# Antibody Fv design against a Mesorhizobium shikimate kinase

An aspartate partway along a helix marked this site on shikimate kinase from an unclassified Mesorhizobium. It lay between glutamates, with a stretch of hydrophobic helix and strand residues close by. The binder was an antibody Fv, and the target sequence may be only one domain of the enzyme. All structures and binding outcomes described here came from computation, not from measurement.

Target sequence: MDEKPAKAPTGAPGRVPPAIVVMGVAGCGKSAVGTALAAALGALFIEGDKLHPPENVARMASGQPLTDQLREGWLDAIGERIALSAAQGQGVVAACSALK

Starting Fv: VH: EVQLQESGPSLVKPSQTLSLTCSVTGDSVASRFWSWIRKFPGNKLEYMGYIFDTGDTYYHPSLKSRISITRDTSKNQYYLQLNSVTTEDTATYYCARFSMTYWGQGTSVTVSS VL: DIVLTQSPATLSVTPGDSVSLSCRASQSVSIMLHWYQQKSHESPRLLIKYAGIRMSGIPSRFSGSGSGTDFTLSINSVETEDFGMYFCQQSLSALQTFGGGTKLEIK

A model of the two together, with the target as the first chain:
Amino acid sequence: MDEKPAKAPTGAPGRVPPAIVVMGVAGCGKSAVGTALAAALGALFIEGDKLHPPENVARMASGQPLTDQLREGWLDAIGERIALSAAQGQGVVAACSALK
Amino acid sequence: EVQLQESGPSLVKPSQTLSLTCSVTGDSVASRFWSWIRKFPGNKLEYMGYIFDTGDTYYHPSLKSRISITRDTSKNQYYLQLNSVTTEDTATYYCARFSMTYWGQGTSVTVSS
Amino acid sequence: DIVLTQSPATLSVTPGDSVSLSCRASQSVSIMLHWYQQKSHESPRLLIKYAGIRMSGIPSRFSGSGSGTDFTLSINSVETEDFGMYFCQQSLSALQTFGGGTKLEIK
């Protein structure tokens, strides 16, 4: 991928592709809302809950809460995906489980 | 534990190239995104750019003509080059993992004749 | 560029006071807003990520709130170790930007 992002469009304030994070408890429909919103905006949809590494998934499936360090790794992955999309000039909608 | 440390000159003359190294332990430079940030006198922070896990980069538009961020994954290091420096480039330079949880200690660089 | 405006520029308080620091973005950054503390001669320390997630090891007296354009860092019962600079930072755009900072100082 070309990493030379274009300068701001002519005459407009620095246009940032649309980016939205949809938060909610698991099963609240945030992925369906996020997918529909991404389609309406012409943006990429990112399922944040699918960015958990396998060890996080296994731990949550066993009923154990994630440690702070495991959660940090997940948050980092989300941030990196959003940054990559922004650098490519691609709008993004990300859906993430509520952390609280 | 992830640790980052900046190294390089503390004094650089105008028009020269500033070259800094960030040495990383406890994580792989090849696996994550890595950043350079600087703090000017007067407590203004500027995000200079970052290198992706692919080796591709994003640069602050005002620096794009002068900046280069590279890496050497075999040494687990990444680098900042800033060409044609002026006194306005005097700052404390930090390397940080893109997540911003882990920062180097910072290195003070003065650009002066 | 997304401009982050922090206010006030300086807060003078007595230990034990509760304070709120403001960060306003020039356009929506959703929840992609993060808070840092920086004490003299130290690197910035990430306190709050994604508007409201307190990082590991950060005392519970720190909390963050907001979304879109208006964000607040709250410190409940300021302690002497809390004095220093506070910055907000957005990571929504490829060009990431910092606010100008709020200095928290002893009265």
């Amino acid at each position: 991928m070309d990493e030379k992002p274009a300068k701001a469009p002519t005459g407009a304030p620095g246009r940032v592709p649309p980016a939205i994070v949809v938060m909610g408890v698991a099963g609240c429909g945030k992925s369906a809302v996020g997918t529909a919103l991404a389609a309406a905006l012409g943006a990429l949809f990112i399922e944040g809950d699918k960015l958990h590494p396998p060890e996080n998934v296994a731990r949550m499936a066993s009923g154990q809460p994630l440690t702070d360090q495991l959660r940090e790794g997940w948050l980092d992955a989300i941030g990196e995906r959003i940054a990559l999309s922004a650098a490519q000039g691609q709008g993004v909608v990300a859906a993430c489980s509520a952390l609280k | 534990e992830v640790q980052l440390q900046e190294s390089g000159p503390s004094l650089v003359k105008p028009s020269q190239t500033l070259s800094l190294t960030c040495s990383v332990t406890g994580d792989s430079v090849a696996s994550r995104f890595w950043s350079w940030i600087r703090k000017f006198p007067g407590n203004k922070l500027e995000y200079m750019g970052y290198i992706f896990d692919t080796g591709d980069t994003y640069y602050h538009p005002s620096l794009k003509s002068r900046i280069s961020i590279t890496r050497d994954t075999s040494k687990n290091q990444y680098y900042l080059q800033l060409n044609s420096v002026t006194t306005e480039d005097t700052a404390t330079y930090y390397c940080a993992r893109f997540s911003m949880t882990y920062w180097g200690q910072g290195t003070s660089v003065t650009v002066s004749s | 560029d997304i401009v982050l405006t922090q206010s006030p520029a300086t807060l003078s308080v007595t230990p034990g006071d509760s304070v709120s620091l403001s960060c306003r973005a020039s356009q929506s950054v959703s929840i992609m807003l993060h808070w840092y503390q920086q004490k003299s001669h130290e690197s910035p320390r990430l306190l709050i990520k994604y508007a409201g997630i307190r990082m590991s090891g950060i005392p519970s007296r720190f909390s963050g709130s907001g979304s879109g354009t208006d964000f607040t860092l709250s410190i409940n019962s300021v302690e002497t170790e809390d004095f220093g600079m506070y910055f907000c930072q957005q990571s929504l755009s490829a060009l990431q930007t910092f606010g100008g900072g709020t200095k928290l100082e002893i009265k």

Binder residues are labelled HC (heavy chain) or LC (light chain), and unlabelled residues belong to the target. Numbering is sequential along each chain and follows no antibody scheme.

In the starting model, that aspartate, D76, formed salt bridges with HC R32, HC R97 and LC K49. HC F33, HC F52 and HC F98 covered the helix from E80 to A87. LC Y50 sat against L75, while CDR-L1 and CDR-L3 reached the strand carrying A19, V21 and M23. Each mutant was built on the current lead, initially this Fv, and compared with it.

## HC F52M and LC S91W

The mutant combining HC F52M with LC S91W ranked far worse. HC F52, in CDR-H2, had rested on L84 and A87, whereas LC S91, in CDR-L3, had no stable contact. The mutant could not be docked with confidence, so its contacts offered no explanation. Losing a flat ring or crowding the loop with tryptophan could each have been responsible.

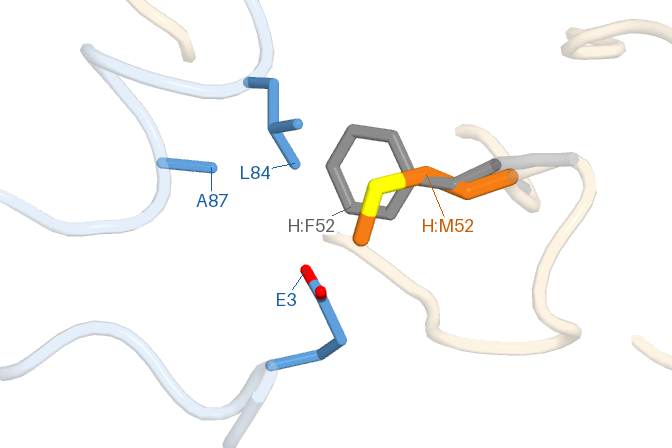
HC F52M near L84 and A87, with the mutant overlaid on the earlier pose and the old side chain gray, the new one orange and target residues blue. Only one of the repeated predictions is pictured each time, with dashes for its possible hydrogen bonds; the text goes by what most predictions agree on, which may be fewer bonds.

## HC F52P, HC Y102S and LC Y50F

With HC F52P, HC Y102S and LC Y50F, predicted affinity decreased. Proline only grazed L84, where HC F52 had covered both L84 and A87. In CDR-L2, LC F50 still leaned on L75 but lacked the tyrosine's hydrogen bonds to the backbone of L75 and G79. HC position 102 had no steady contact in either form. Lost packing and the missing hydroxyl were both plausible costs.

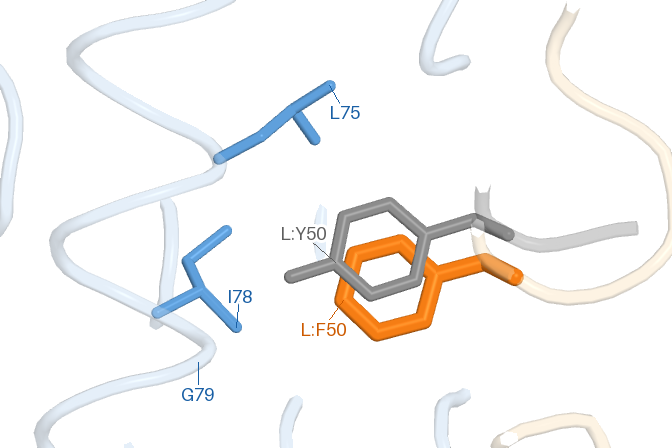
LC Y50F beside L75, I78 and G79.

## HC S31K and HC F33Y

Two CDR-H1 mutations, HC S31K and HC F33Y, left the ranking essentially unchanged. Neither serine nor lysine at HC position 31 engaged the target. HC Y33 lay against E80 and hydrogen-bonded to it through the backbone, just as phenylalanine had, so the added hydroxyl appeared to contribute nothing. The starting Fv remained the current lead.

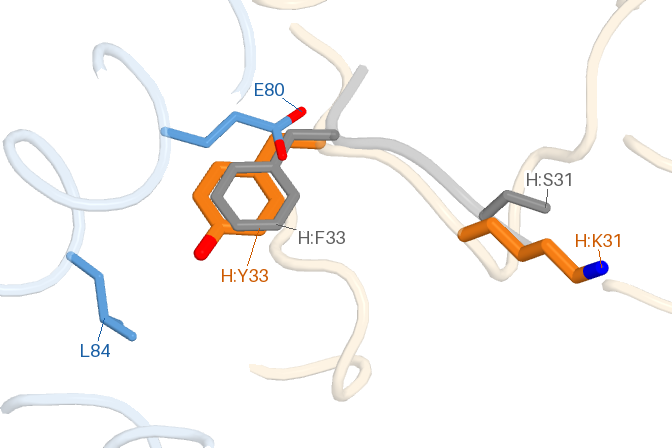
HC F33Y and HC S31K with E80 and L84.

## HC Y58R, LC S30P and LC I31T

The mutant carrying HC Y58R, LC S30P and LC I31T came out behind in the prediction. LC P30 touched I20 but gave up the serine's hydrogen bond to the V21 backbone. LC T31 supplied such a bond instead, at the expense of the isoleucine's packing on V21 and M23. HC R58 lay closer against A87 than the tyrosine had, while LC A94 lost A86 and A87. Trading away hydrophobic contact on the strand may have hurt, although the rearrangement was too broad to blame on one mutation.

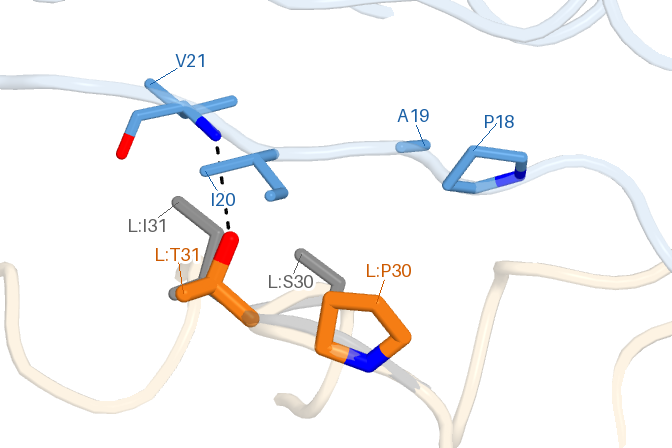
LC S30P and LC I31T by A19, I20 and V21, with the old binder overlaid on the new pose.

## HC S31K, HC F33S and LC A94G

Together, HC S31K, HC F33S and LC A94G were predicted to stabilize the complex, and this mutant became the current lead. HC S33 hydrogen-bonded to E80 where the ring had packed against it. LC G94 merely brushed A86, whereas alanine had contacted A86 and A87. HC K31 again had no steady partner.

The pose shifted, and HC F52 extended its coverage to E80 and A83. Smaller side chains may have let the Fv settle differently on the helix. The gain came despite the loss of the salt bridges from HC R32 to E80 and from HC R97 to D76, and despite HC D53 moving near the like charge of E80.

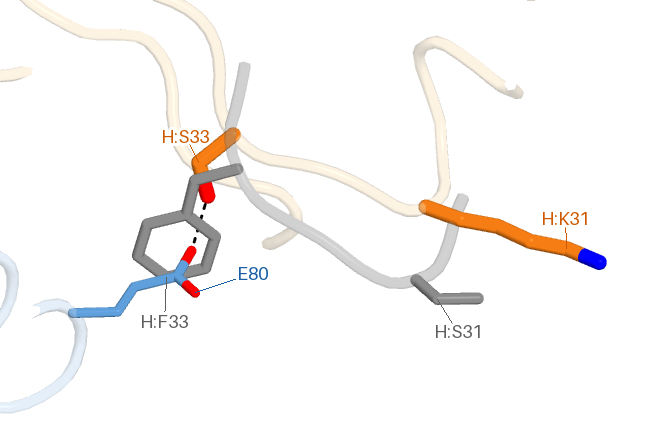
HC F33S and HC S31K with E80.

## HC Y58F and LC I31Q

Predicted affinity fell with HC Y58F and LC I31Q. In the current lead, HC Y58 rested on A86 and A87, and LC I31 spanned M23 and L75. Phenylalanine exchanged A86 for V16, and glutamine kept only M23. A polar amide probably suited the methionine and leucine surface less well, though the HC mutation could have contributed.

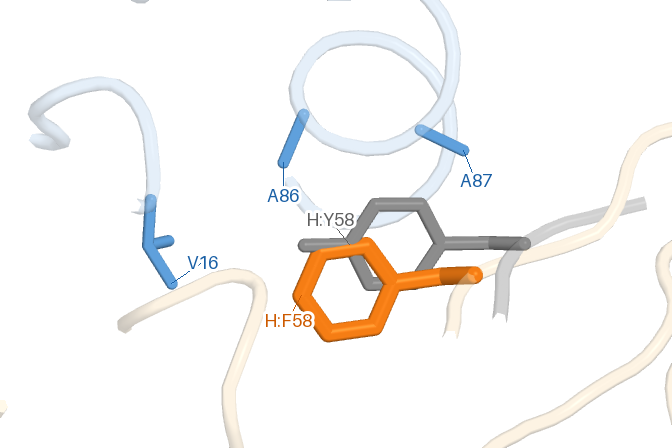
HC Y58F near V16, A86 and A87.

## LC I31F and LC M32F

The CDR-L1 pair LC I31F and LC M32F came out ahead in the prediction and was carried forward. LC F31 retained M23 and L75 and also reached C96. LC M32 had only skimmed G79 in the shifted pose, but LC F32 settled against V21 and I78. The rings seemed to fill more of the hydrophobic surface between strand and helix, although their separate contributions were not resolved.

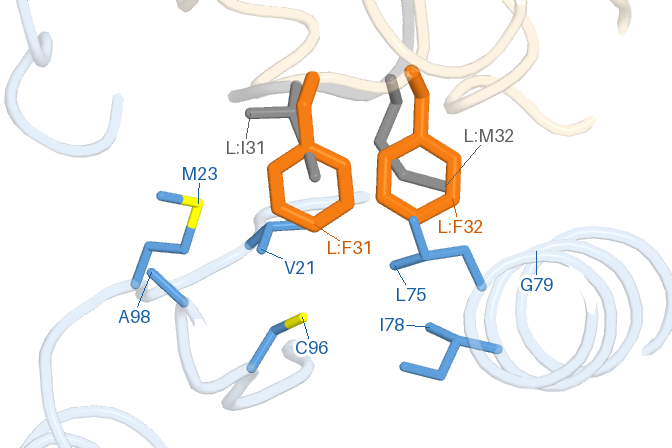
LC I31F and LC M32F among V21, M23, L75, I78 and C96.

## LC F32H and LC I53G

LC F32H with LC I53G was predicted to destabilize the complex severely. Histidine lost I78 and scarcely reached V21, consistent with a smaller, polar ring fitting poorly among aliphatic side chains. Glycine removed the contacts that LC I53, in CDR-L2, had made with D68 and E72. LC S30 also left V21, and LC Y50 no longer packed against D76.

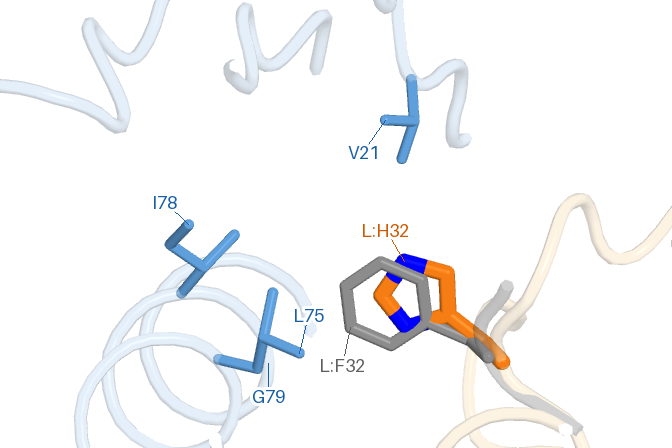
LC F32H with V21, L75, I78 and G79.

## HC D53E and LC L92Y

A large drop in predicted affinity followed HC D53E and LC L92Y. The longer acid in CDR-H2 remained near E80, leaving the like charges unresolved. In CDR-L3, LC Y92 kept the leucine's contact with A19 and added V21 and a hydrogen bond to the A19 backbone, while LC S30 lost V21. The tyrosine may have crowded its neighbor, but the contacts did not account for so large a loss.

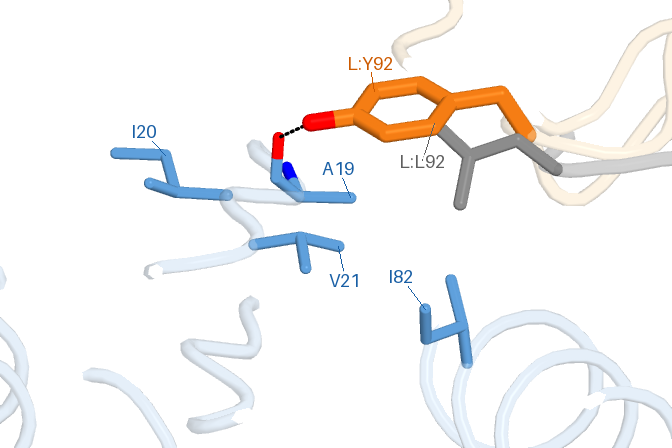
LC L92Y against A19, I20, V21 and I82.

## HC D56L and LC F31I

Predicted affinity increased with HC D56L and LC F31I, making this mutant the current lead. HC D56, in CDR-H2, had touched L84 and hydrogen-bonded to Q88. Leucine packed against both, plausibly a better match for L84 than a carboxylate. The restored LC I31 gave up C96 but held M23 and L75, which suggested that a ring there was dispensable.

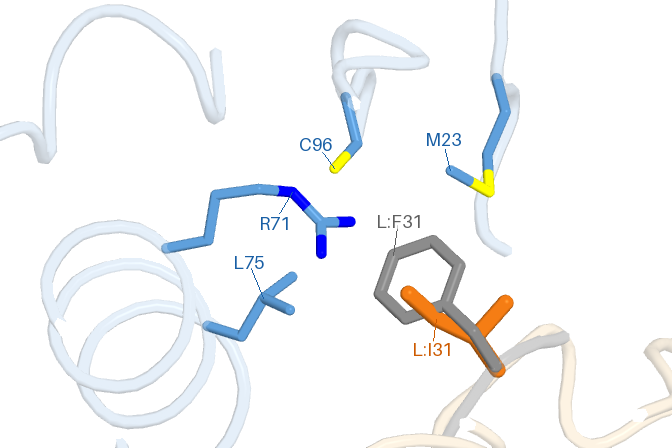
LC F31I with M23, R71, L75 and C96.

## HC T54S and HC S99N

HC T54S and HC S99N made no appreciable difference to the ranking and were not kept. Serine lost the faint contact of HC T54 with L84. In CDR-H3, HC N99 grazed D76 much as serine had. Both side chains were marginal to the interface, which probably explained the tolerance.

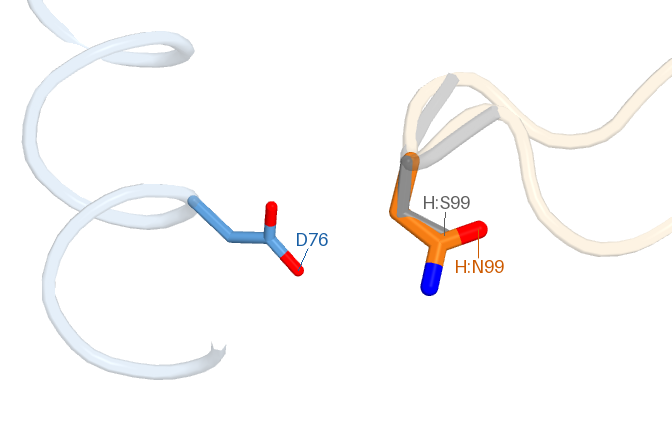
HC S99N beside D76.

## HC T54S, HC S99N and HC T101S

The mutant with HC T54S, HC S99N and HC T101S ranked about level with the current lead. HC S54 was again out of contact, and HC N99 stayed at the fringe of D76. HC position 101 just brushed E72 as either threonine or serine, so its methyl group appeared to matter little.

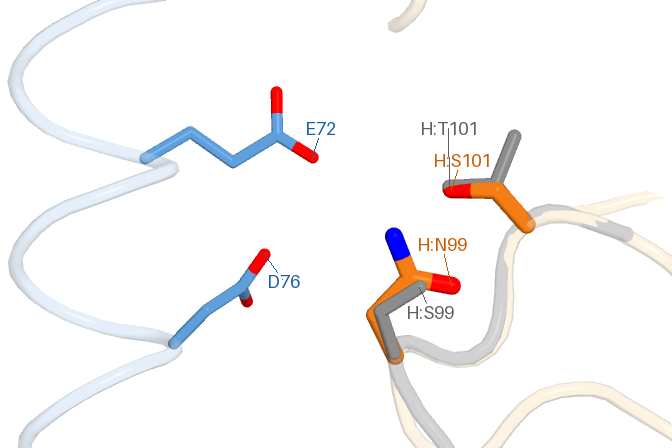
HC S99N and HC T101S near E72 and D76.

## HC S99A, LC Y50L and LC S93P

Combining HC S99A, LC Y50L and LC S93P put the mutant far behind in the prediction. In the current lead, LC Y50 lay across E72, L75 and D76, hydrogen-bonding to D76 and to the backbone of L75 and D76. Leucine kept only the packing on L75. HC A99 moved against D76, and LC P93 met A19, I82 and A86, where serine had only brushed V16. The pose shifted, and HC Y58 lost A86 and A87. The new nonpolar contacts apparently could not make up for these losses.

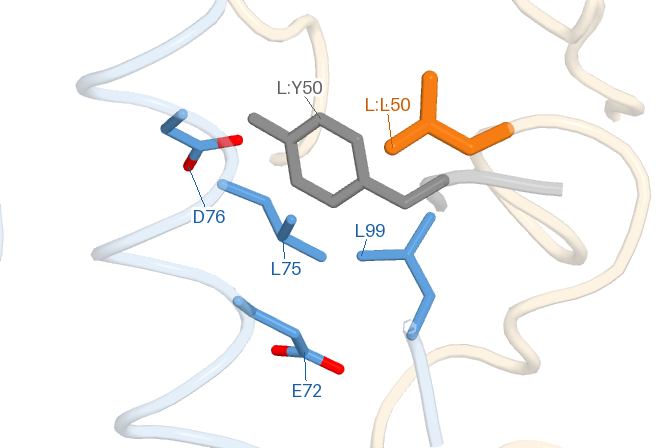
LC Y50L with E72, L75 and D76.

## HC S99N and HC T101S

With only HC S99N and HC T101S, predicted affinity held steady. The asparagine again barely reached D76, and HC S101 drifted out of contact with E72. Since the same pair had given the same outcome alongside HC T54S, that mutation also appeared neutral. The current lead was retained.

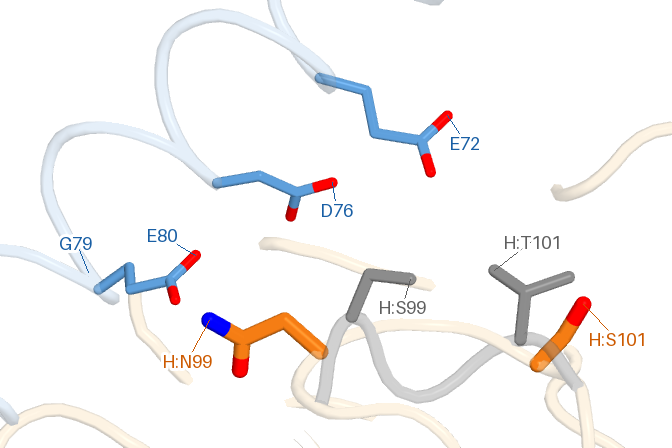
HC S99N and HC T101S with E72, D76 and E80.

## HC Y58W and LC Y50R

HC Y58W together with LC Y50R ranked far worse. Tryptophan kept A87 but lost A86. Arginine might have seemed a match for E72 and D76, yet it formed no salt bridge and retained only L75 from the tyrosine's contacts. LC I31 lost L75 and LC F32 lost I78 as well. Charge alone seemed a poor substitute for a ring that positioned a hydroxyl against the helix.

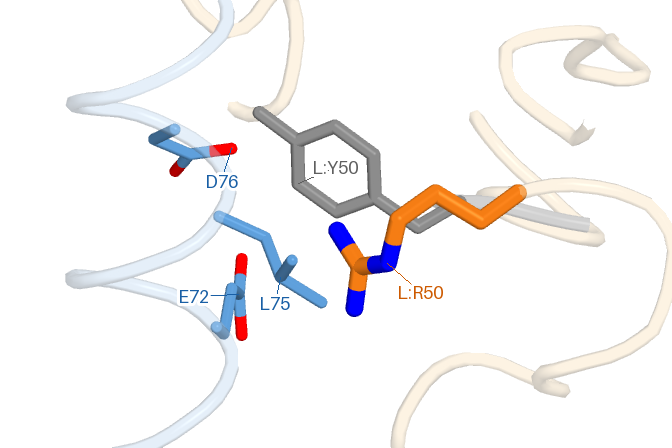
LC Y50R near E72, L75 and D76.

## HC L56D, HC F98Y and LC M55R

The mutations HC L56D, HC F98Y and LC M55R were predicted to destabilize the complex. HC D56 kept L84 but lost Q88, without recovering its earlier hydrogen bond. In CDR-H3, HC Y98 held E80 but not A83. LC M55, in CDR-L2, had rested on E72, whereas arginine found no steady partner despite its complementary charge. Each mutation added polarity and shed packing, so the cost may have been shared.

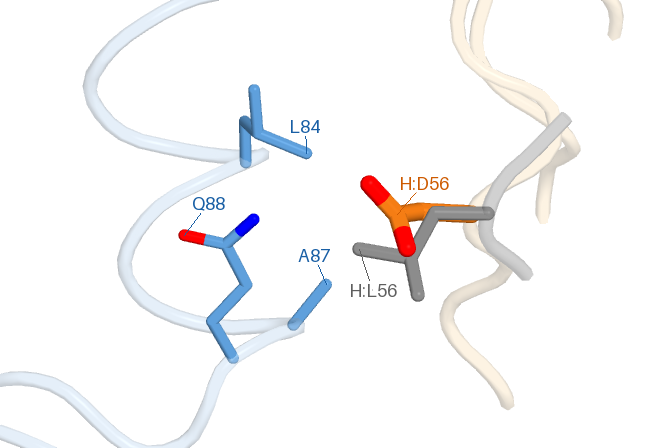
HC L56D by L84, A87 and Q88.

## HC S99K and LC Y50N

Predicted affinity decreased sharply with HC S99K and LC Y50N. Lysine packed against D76, which serine had only grazed, but made no salt bridge. LC N50 touched L75 and reproduced none of the tyrosine's hydrogen bonds, perhaps because it was too short. The pose shifted, with LC F32 leaving I78 and LC I53 leaving E72.

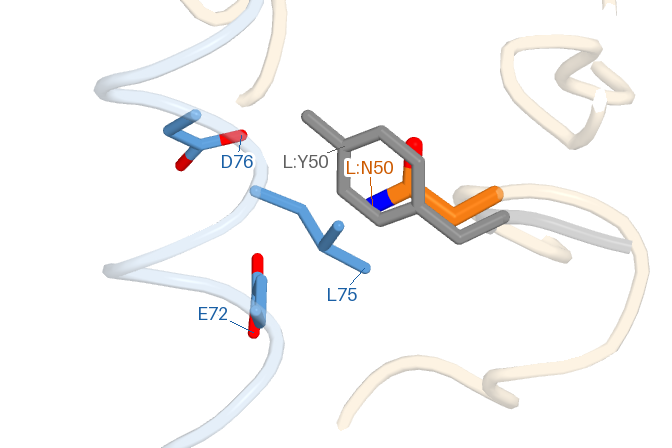
LC Y50N with E72, L75 and D76.

## HC S99F and LC L92Y

The mutant bearing HC S99F and LC L92Y came out far behind in the prediction. HC F99 pressed against D76 and E80, placing a nonpolar ring on acidic residues. LC Y92 expanded from the leucine's contact with A19 to I20 and V21, hydrogen-bonding to the backbone of A19 and V21. LC S30 again lost V21. Both mutants containing LC L92Y thus fared badly despite added contacts, which cast suspicion on the tyrosine, though it was never tested alone.

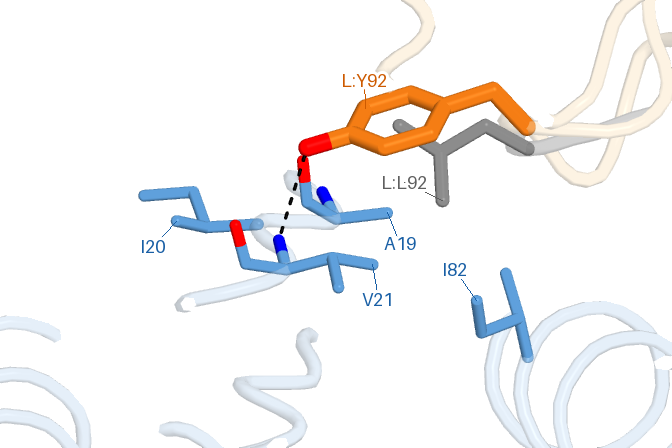
LC L92Y along A19, I20 and V21.

## Final design and what the target favored

The best design was the one produced by HC D56L and LC F31I. It ranked far better than the starting Fv, had a confidently predicted interface, and differed from the start by HC S31K, HC F33S, HC D56L, LC M32F and LC A94G.

Final Fv: VH: EVQLQESGPSLVKPSQTLSLTCSVTGDSVAKRSWSWIRKFPGNKLEYMGYIFDTGLTYYHPSLKSRISITRDTSKNQYYLQLNSVTTEDTATYYCARFSMTYWGQGTSVTVSS VL: DIVLTQSPATLSVTPGDSVSLSCRASQSVSIFLHWYQQKSHESPRLLIKYAGIRMSGIPSRFSGSGSGTDFTLSINSVETEDFGMYFCQQSLSGLQTFGGGTKLEIK

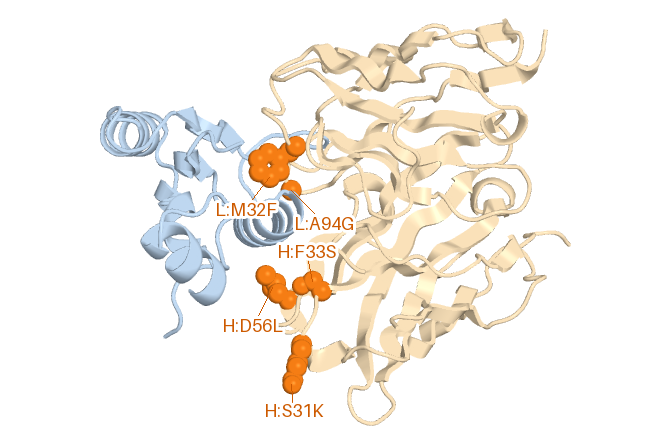
The final complex, with the target pale blue, the binder pale orange and side chains that differ from the start as orange spheres.

The predictions favored tyrosine at LC position 50, packing on the helix and hydrogen-bonding around L75 and D76, with LC K49 pairing with E72 and D76. Every mutant that replaced this tyrosine ranked worse, although each carried other mutations too. Nearby, the preferred side chains were hydrophobic: isoleucine or phenylalanine at LC 31 for M23 and L75, phenylalanine at LC 32 for V21 and I78, and leucine at LC 92 for A19. LC I53 and LC M55 covered E72.

From E80 to Q88, the models favored a small hydrogen-bonding serine at HC 33, phenylalanines at HC 52 and HC 98, leucine at HC 56 and tyrosine at HC 58. Conservative polar changes at HC 54, HC 99 and HC 101 were tolerated without benefit. The changes to avoid, on these predictions, were polar residues on the hydrophobic patches, tyrosine at LC 92, and positive charges that replaced packing near the target's acids without forming salt bridges.